A phenylalanine on a strand of the target, an IS200/IS605 family transposase from Bacillota, sits amid side chains from both helices and the strand of a 64-residue minibinder. The structures and binding effects described here may be plausible, but all are computed predictions and none is measured.

Target sequence: MVIKTRTNVYQTTYHLVFVTKYRQSIFTTKEQQNALKIYFQQIANNHEIHIITQEIKSDYAHLLVSFPPHYSISQVVKKLKGSSARYWFMNYPETKSKLWKGHLWSSSYFVGTTGNVSTNMISDYIKNQHNKVPNKNTYHNT

Starting binder sequence: SELEKFFGKLKKAYVATRGIKDPRLFARTLYRMAKKLIKKFNKANADKGARVELIAPPNDDEVQ

A model of the two together, with the target as the first chain:
């Protein structure tokens, strides 16, 4: 969709798809879907992330975003998933019965992009996959 | 665009698997389909620099 409108813009736009944990049907009403859109927009406003489009269905979110080059894709995703889950459960705690251990989102996500950014996605993927890099507790009490 | 077509196909795979109640069977089925779509897309678009990746594949409690 957005690619045709981006032919004259440098390659900073990303398709992100987040899937609910266990693919549970969480965002089942239009009001809930609109609430999640508001949460993503609030997060974006707080972090220099520009949301171009959002599509929310019962079990996934598809975002088209851009952000400054000093953010990595993984940093942006961490902000969007983490804060949206906090806002979601504050406002819809009744959905916790569908989601064991309090995780709204699957740990995985899809990223689509054009140009040199694809190299960065591959690099992030390799770091998360190979040699069982010391787990997050080892690298960061962050 | 090619990215729009890819994500349309991914969404169709999500719709097609909605009836799977077992979350592990759903996850395995969907991610297997998605990996095939990603491989085909990345091969067909390698010279254009367009790529799709599935990052941080699902952990054991989602697929096993």

That residue is the target's Phe110, surrounded by binder Leu10, Tyr31, Ala34, Ile38 and Leu54. The binder's first helix lies across the target's sheet, its strand pairs with target residues 109 to 113, and its second helix and acidic tail reach the target loop spanning Lys21 to Arg23. Each mutant is made from the incumbent, the best design so far, and judged against it.

The first mutant carries glutamate in place of Leu3, methionine in place of Leu10 and leucine in place of Ala50. Predicted effect on affinity: strongly detrimental. In the incumbent, Leu3 rests on target His15, Gly112 and Thr113, Leu10 meets Phe110, and loop residue Ala50 only grazes the target. The mutant cannot be placed reliably, so no new contacts explain the loss.

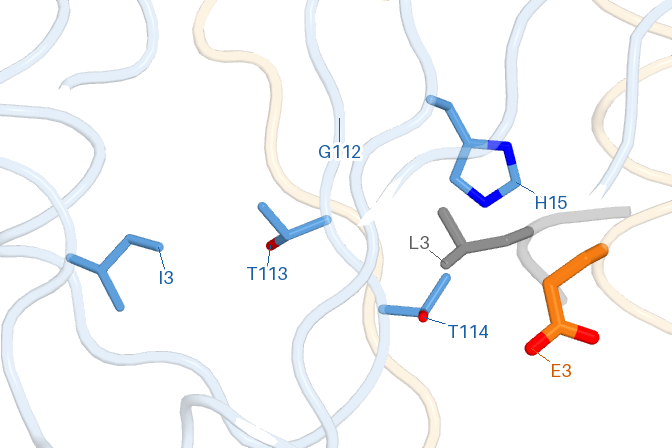
Glutamate in place of Leu3, with the old side chain gray, the new one orange and target residues, including His15, Gly112 and Thr113, blue. The close-ups each come from a single predicted structure, whose polar contacts are dashed; the description keeps to bonds found in a majority of the models.

Relative to the incumbent, asparagine in place of Leu3 is predicted to weaken the association. This first-helix position still touches target His15 and gains a hydrogen bond to the Thr113 backbone, but its packing moves from Gly112 and Thr113 to Thr114. The polar bond probably does not repay the loss of leucine's nonpolar fit.

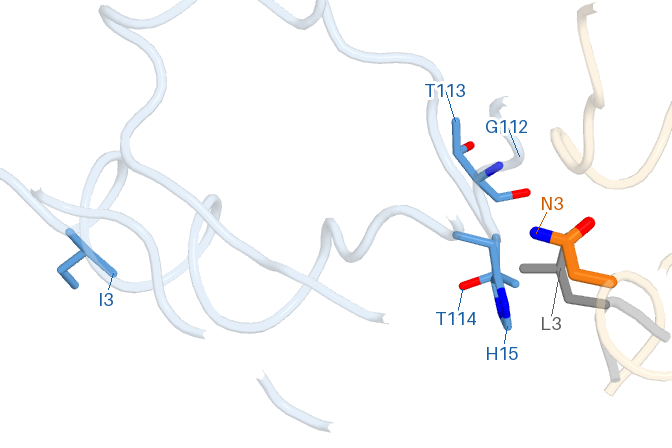
Asparagine in place of Leu3, near target His15, Thr113 and Thr114.

One would expect the mutant with leucine in place of Gly49 to bind about as tightly as the incumbent. This loop position, previously in scant contact, gains a backbone hydrogen bond to target Ser118. The added side chain finds no steady packing, which may be why it brings nothing.

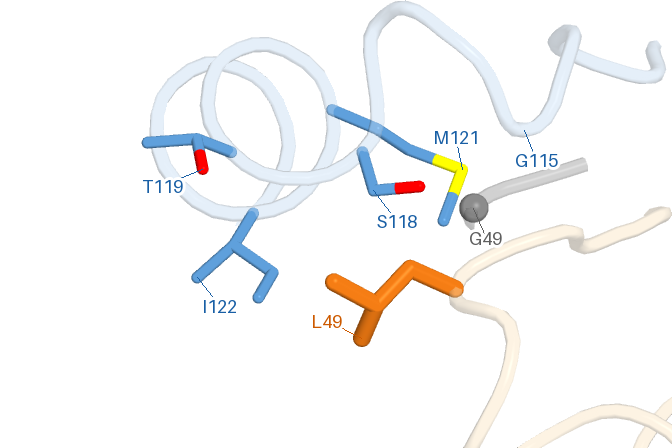
Leucine in place of Gly49, near target Gly115, Ser118 and Met121.

Prediction places serine in place of Ile55 about level with the incumbent. This strand residue loses packing on target Val111, but keeps its backbone pairing and contact with Tyr109 and adds a hydrogen bond there. The backbone seems to matter more here than the side chain.

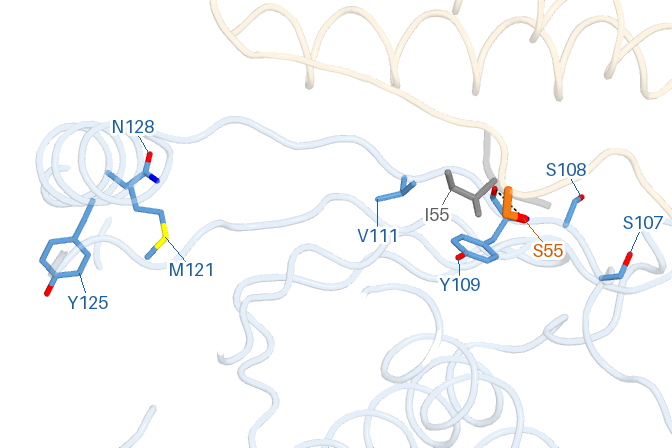
Serine in place of Ile55, near target Tyr109 and Val111.

Valine in place of Ile38 appears detrimental to predicted binding. Isoleucine reaches from the second helix to target Phe110, whereas valine, one carbon smaller, hardly gets there. Binder Tyr31 also loses its hold on target Phe110 and Ser106, suggesting that a small gap loosens the surrounding cluster.

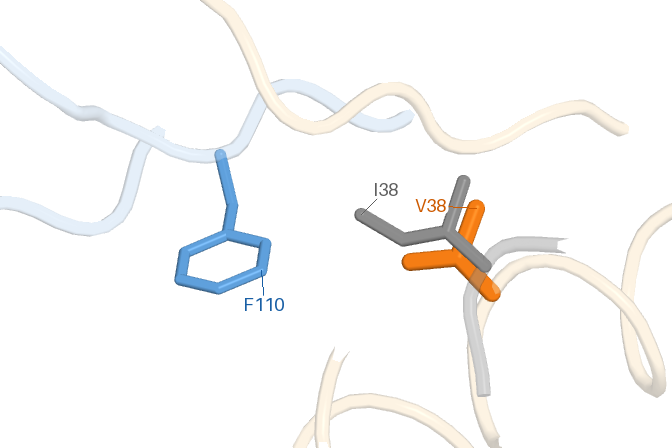
Valine in place of Ile38, with target Phe110.

Effect on affinity of serine in place of Gly49: essentially none expected. The loop gains a backbone hydrogen bond with target Gly115, while binder Tyr31 loses its bond to target Ser106. With leucine and serine both neutral, position 49 looks tolerant, and neither swap is kept.

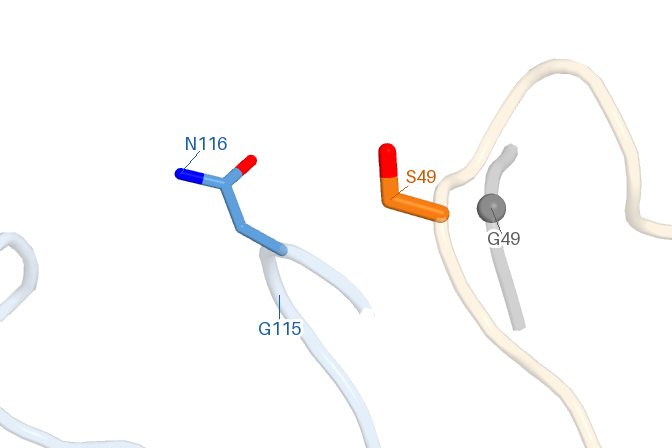
Serine in place of Gly49, near target Gly115 and Asn116.

Together, valine in place of Leu3, serine in place of Leu10 and arginine in place of Lys11 are predicted to weaken the association greatly. Val3 still meets target His15, but Ser10 gives up Phe110. Arg11 keeps only the contact with target Tyr60, losing lysine's salt bridge to Glu55 and hydrogen bond to His62. The whole binder shifts, and no single first-helix swap can be blamed.

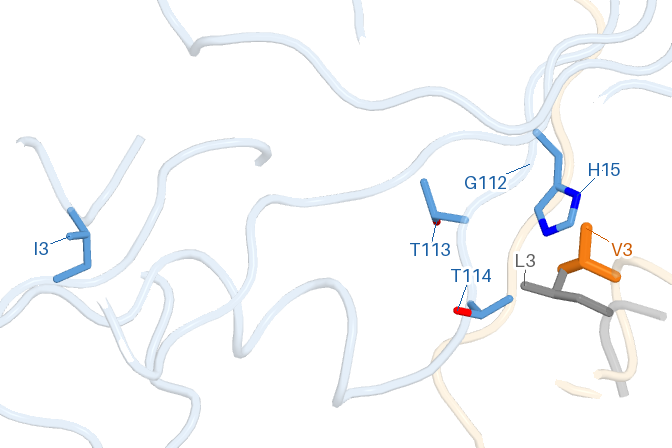
Valine in place of Leu3, near target His15, Gly112 and Thr114.

With arginine in place of Leu3, proline in place of Arg18 and methionine in place of Glu62, one would expect far weaker binding. No dependable pose emerges, so only the old contacts offer clues. The swaps remove Leu3's nonpolar side chain and the charges that pair Arg18 with target Asp59 and Glu62 with target Lys21. Proline may also disturb the first helix.

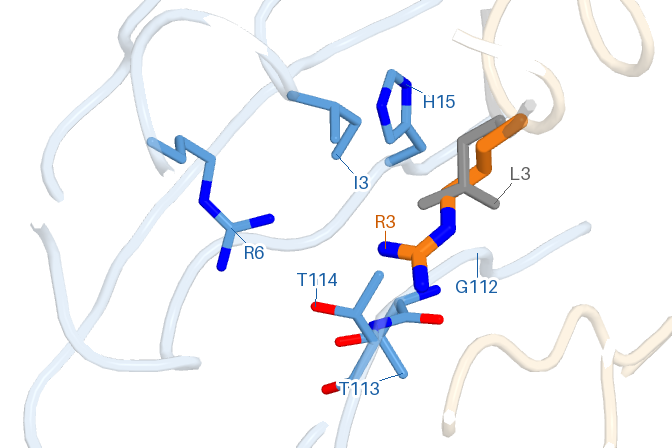
Arginine in place of Leu3, laid onto the incumbent's pose near target Arg6, His15 and Thr113.

Leucine in place of Tyr31, asparagine in place of Arg51 and tyrosine in place of Glu62 give a mutant computed to rank far below the incumbent. Leu31 loses tyrosine's contacts with target Ser106 and Phe110. Asn51 preserves the strand pairing with target Thr113 but leaves Ser118, and Tyr62 merely leans on target Ser106, without the salt bridge to Lys21. Any of these losses could contribute.

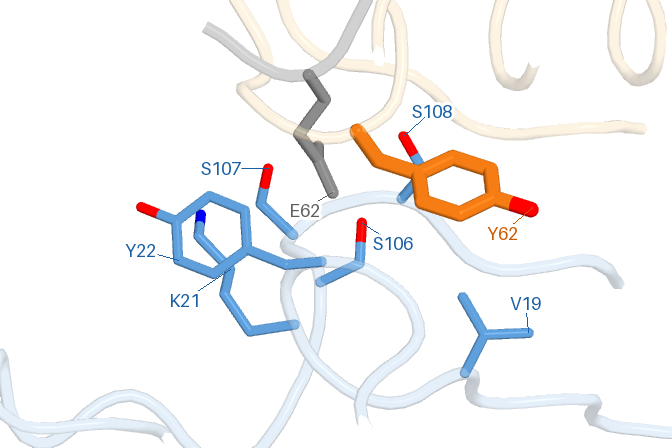
Tyrosine in place of Glu62, near target Lys21, Tyr22 and Ser106.

Glutamate in place of Leu3, now alone, appears highly detrimental to modelled binding. It touches target His15 and Thr114 and bonds to the Gly115 backbone, but leaves Gly112 and Thr113, while binder Tyr31 loses its contacts. Partly burying a charge is probably costly here, and this swap could account for much of the first mutant's loss.

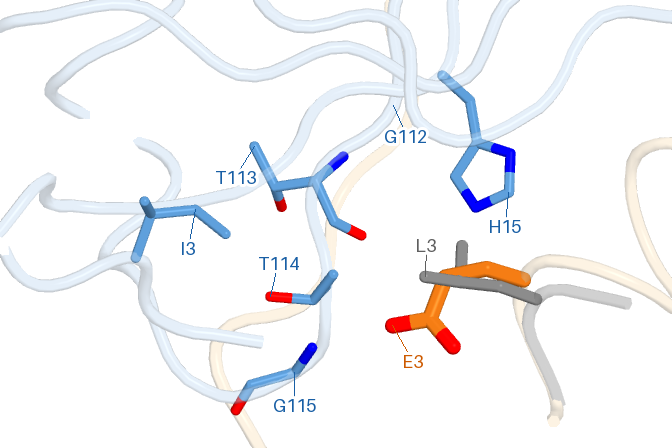
Glutamate in place of Leu3, near target His15, Thr114 and Gly115.

Predicted effect on affinity of tyrosine in place of Leu3: detrimental. The ring retains leucine's partners and adds target Thr114 and a bond to the Thr113 backbone, so local contacts do not explain the result. Its bulk may unsettle neighbours, since binder Phe7 loses target Gly112.

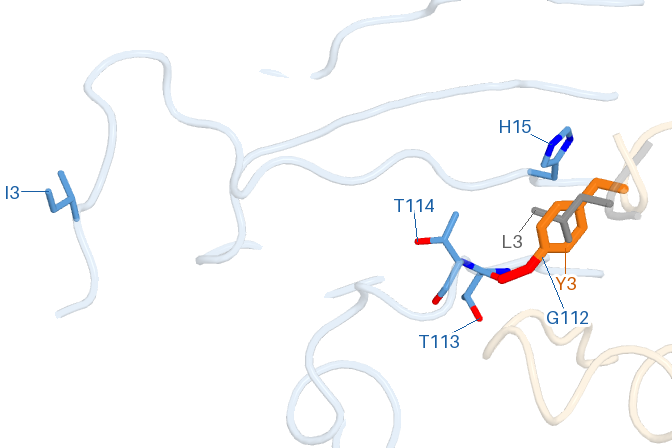
Tyrosine in place of Leu3, near target His15 and Gly112 to Thr114.

Tryptophan in place of Tyr31 is predicted to leave the association much as it is. This second-helix position loses its hydrogen bond to target Ser106, but stays against Phe110 and also meets Ser108. Another aromatic ring apparently serves as well. The starting design remains the incumbent.

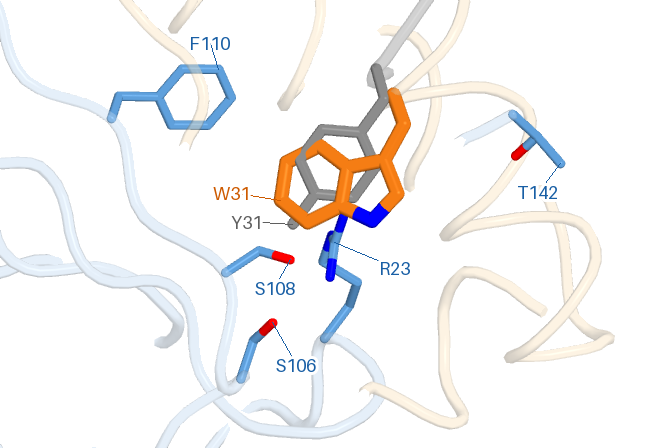
Tryptophan in place of Tyr31, near target Ser106, Ser108 and Phe110.

One would expect the mutant with arginine in place of Phe26 to bind far more tightly. Phenylalanine, on the second helix, simply lies against target Arg23. Arginine keeps that packing and adds a hydrogen bond to the backbone of target Tyr22. Two positive charges now sit close together, but anchoring the loop backbone plausibly outweighs their repulsion. This mutant becomes the incumbent.

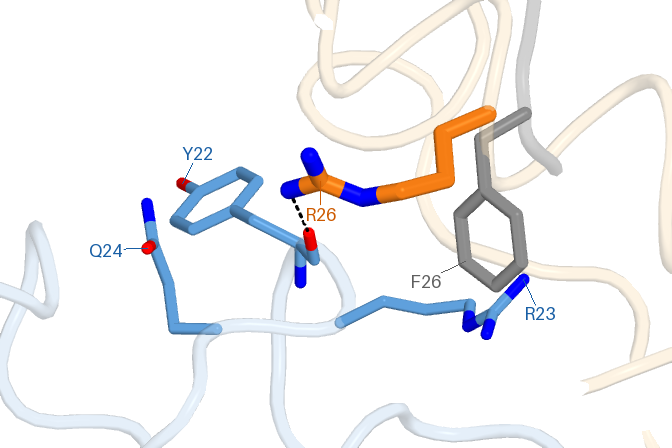
Arginine in place of Phe26, near target Tyr22, Arg23 and Gln24.

Phenylalanine in place of Leu30 is computed to rank above the incumbent. Leucine touches target Arg23, whereas the ring joins the cluster on Phe110, where aromatic packing is a likely benefit. Earlier in the same helix, binder Arg24 and Ala27 gain contacts with target Tyr22, and Arg26 no longer sits close to the charge of target Arg23. The swap is carried forward with Arg26.

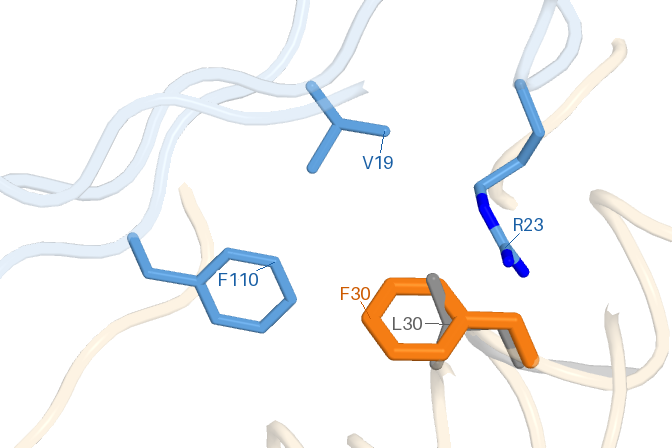
Phenylalanine in place of Leu30, near target Val19, Arg23 and Phe110.

Aspartate in place of Glu4, arginine in place of Lys11 and methionine in place of Arg18 together appear detrimental to predicted binding. Position 4 only brushes target His15 either way. Arg11 keeps the salt bridge to target Glu55 but loses Tyr60 and His62, and Met18 cannot pair with target Asp59. These losses are plausible causes, though neither is isolated.

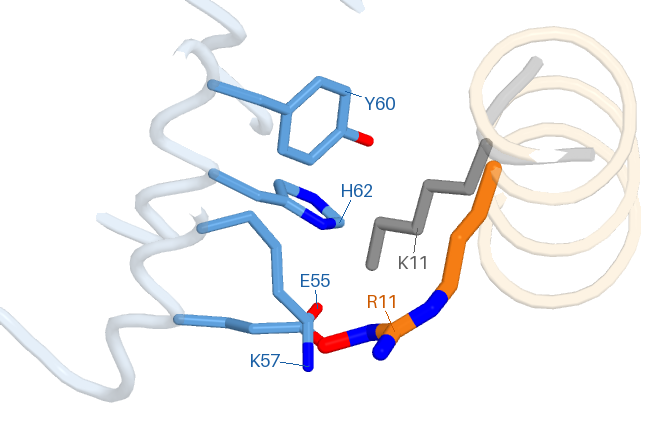
Arginine in place of Lys11, near target Glu55, Tyr60 and His62.

Expected effect on affinity of glutamine in place of Tyr31: detrimental. In this incumbent, tyrosine bonds to target Ser106 and Ser108 and rests on Phe110, while glutamine holds none of them. Binder Arg24 and Ala27 also lose target Tyr22. Given that tryptophan is tolerated, the missing ring is the likely problem.

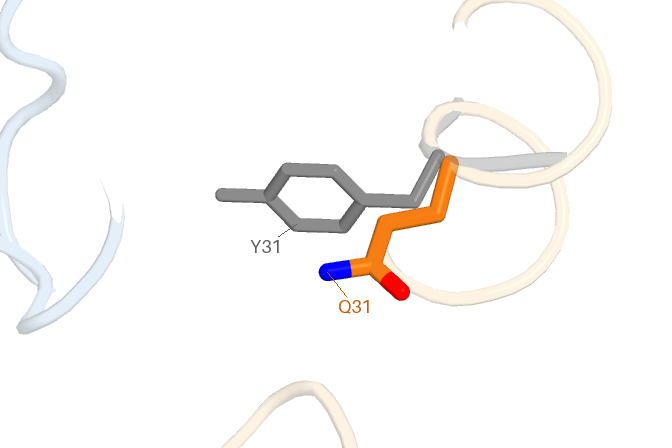
Glutamine in place of Tyr31, with the old binder laid onto the new pose and no target residue near enough to draw.

Relative to the incumbent, isoleucine in place of Tyr14, lysine in place of Pro57 and proline in place of Asp61 are predicted to strengthen the association. Ile14, on the first helix, keeps target Arg23 and Tyr60 but gives up Asp59. In the tail, Lys57 and Pro61 only skim their predecessors' target partners, Ser107 and Tyr22. The gains lie elsewhere: binder Leu10 reaches target Val17, binder Arg18 packs against target Asp59, and binder Arg26 bonds to the target's Arg23 backbone. The helices may settle more closely, but no one swap earns the credit. All three are kept.

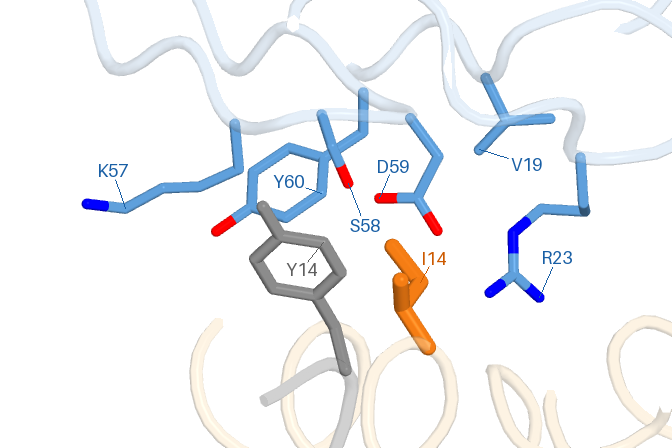
Isoleucine in place of Tyr14, near target Arg23, Asp59 and Tyr60.

The best design overall thus carries Ile14, Arg26, Phe30, Lys57 and Pro61. It has a confidently modelled interface and is predicted to bind far better than the start.

Final binder sequence: SELEKFFGKLKKAIVATRGIKDPRLRARTFYRMAKKLIKKFNKANADKGARVELIAKPNDPEVQ

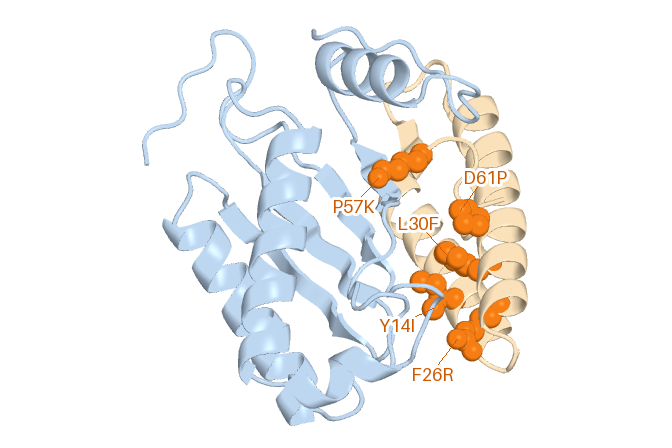
The final complex, with the target pale blue, the binder pale orange and side chains that differ from the start as orange spheres.

For this target, the predictions favor a well-filled nonpolar cluster around its Phe110: aromatic rings at binder positions 30 and 31 and isoleucine at 38, alongside Leu10, Ala34 and Leu54. Near target His15 they favor leucine at position 3, beside binder Phe7. At the target's Tyr22 and Arg23 they favor arginine at 26, which can both pack and donate hydrogen bonds to the backbone. Binder Lys11, Arg18 and Glu62 seem worth keeping opposite target Glu55, Asp59 and Lys21, although that evidence comes only from combined swaps. The binder strand appears to contribute chiefly backbone pairing, with some freedom at position 55 and at loop position 49. The predictions disfavor a polar, charged or oversized residue at 3, a shorter one at 38, and loss of the ring at 31.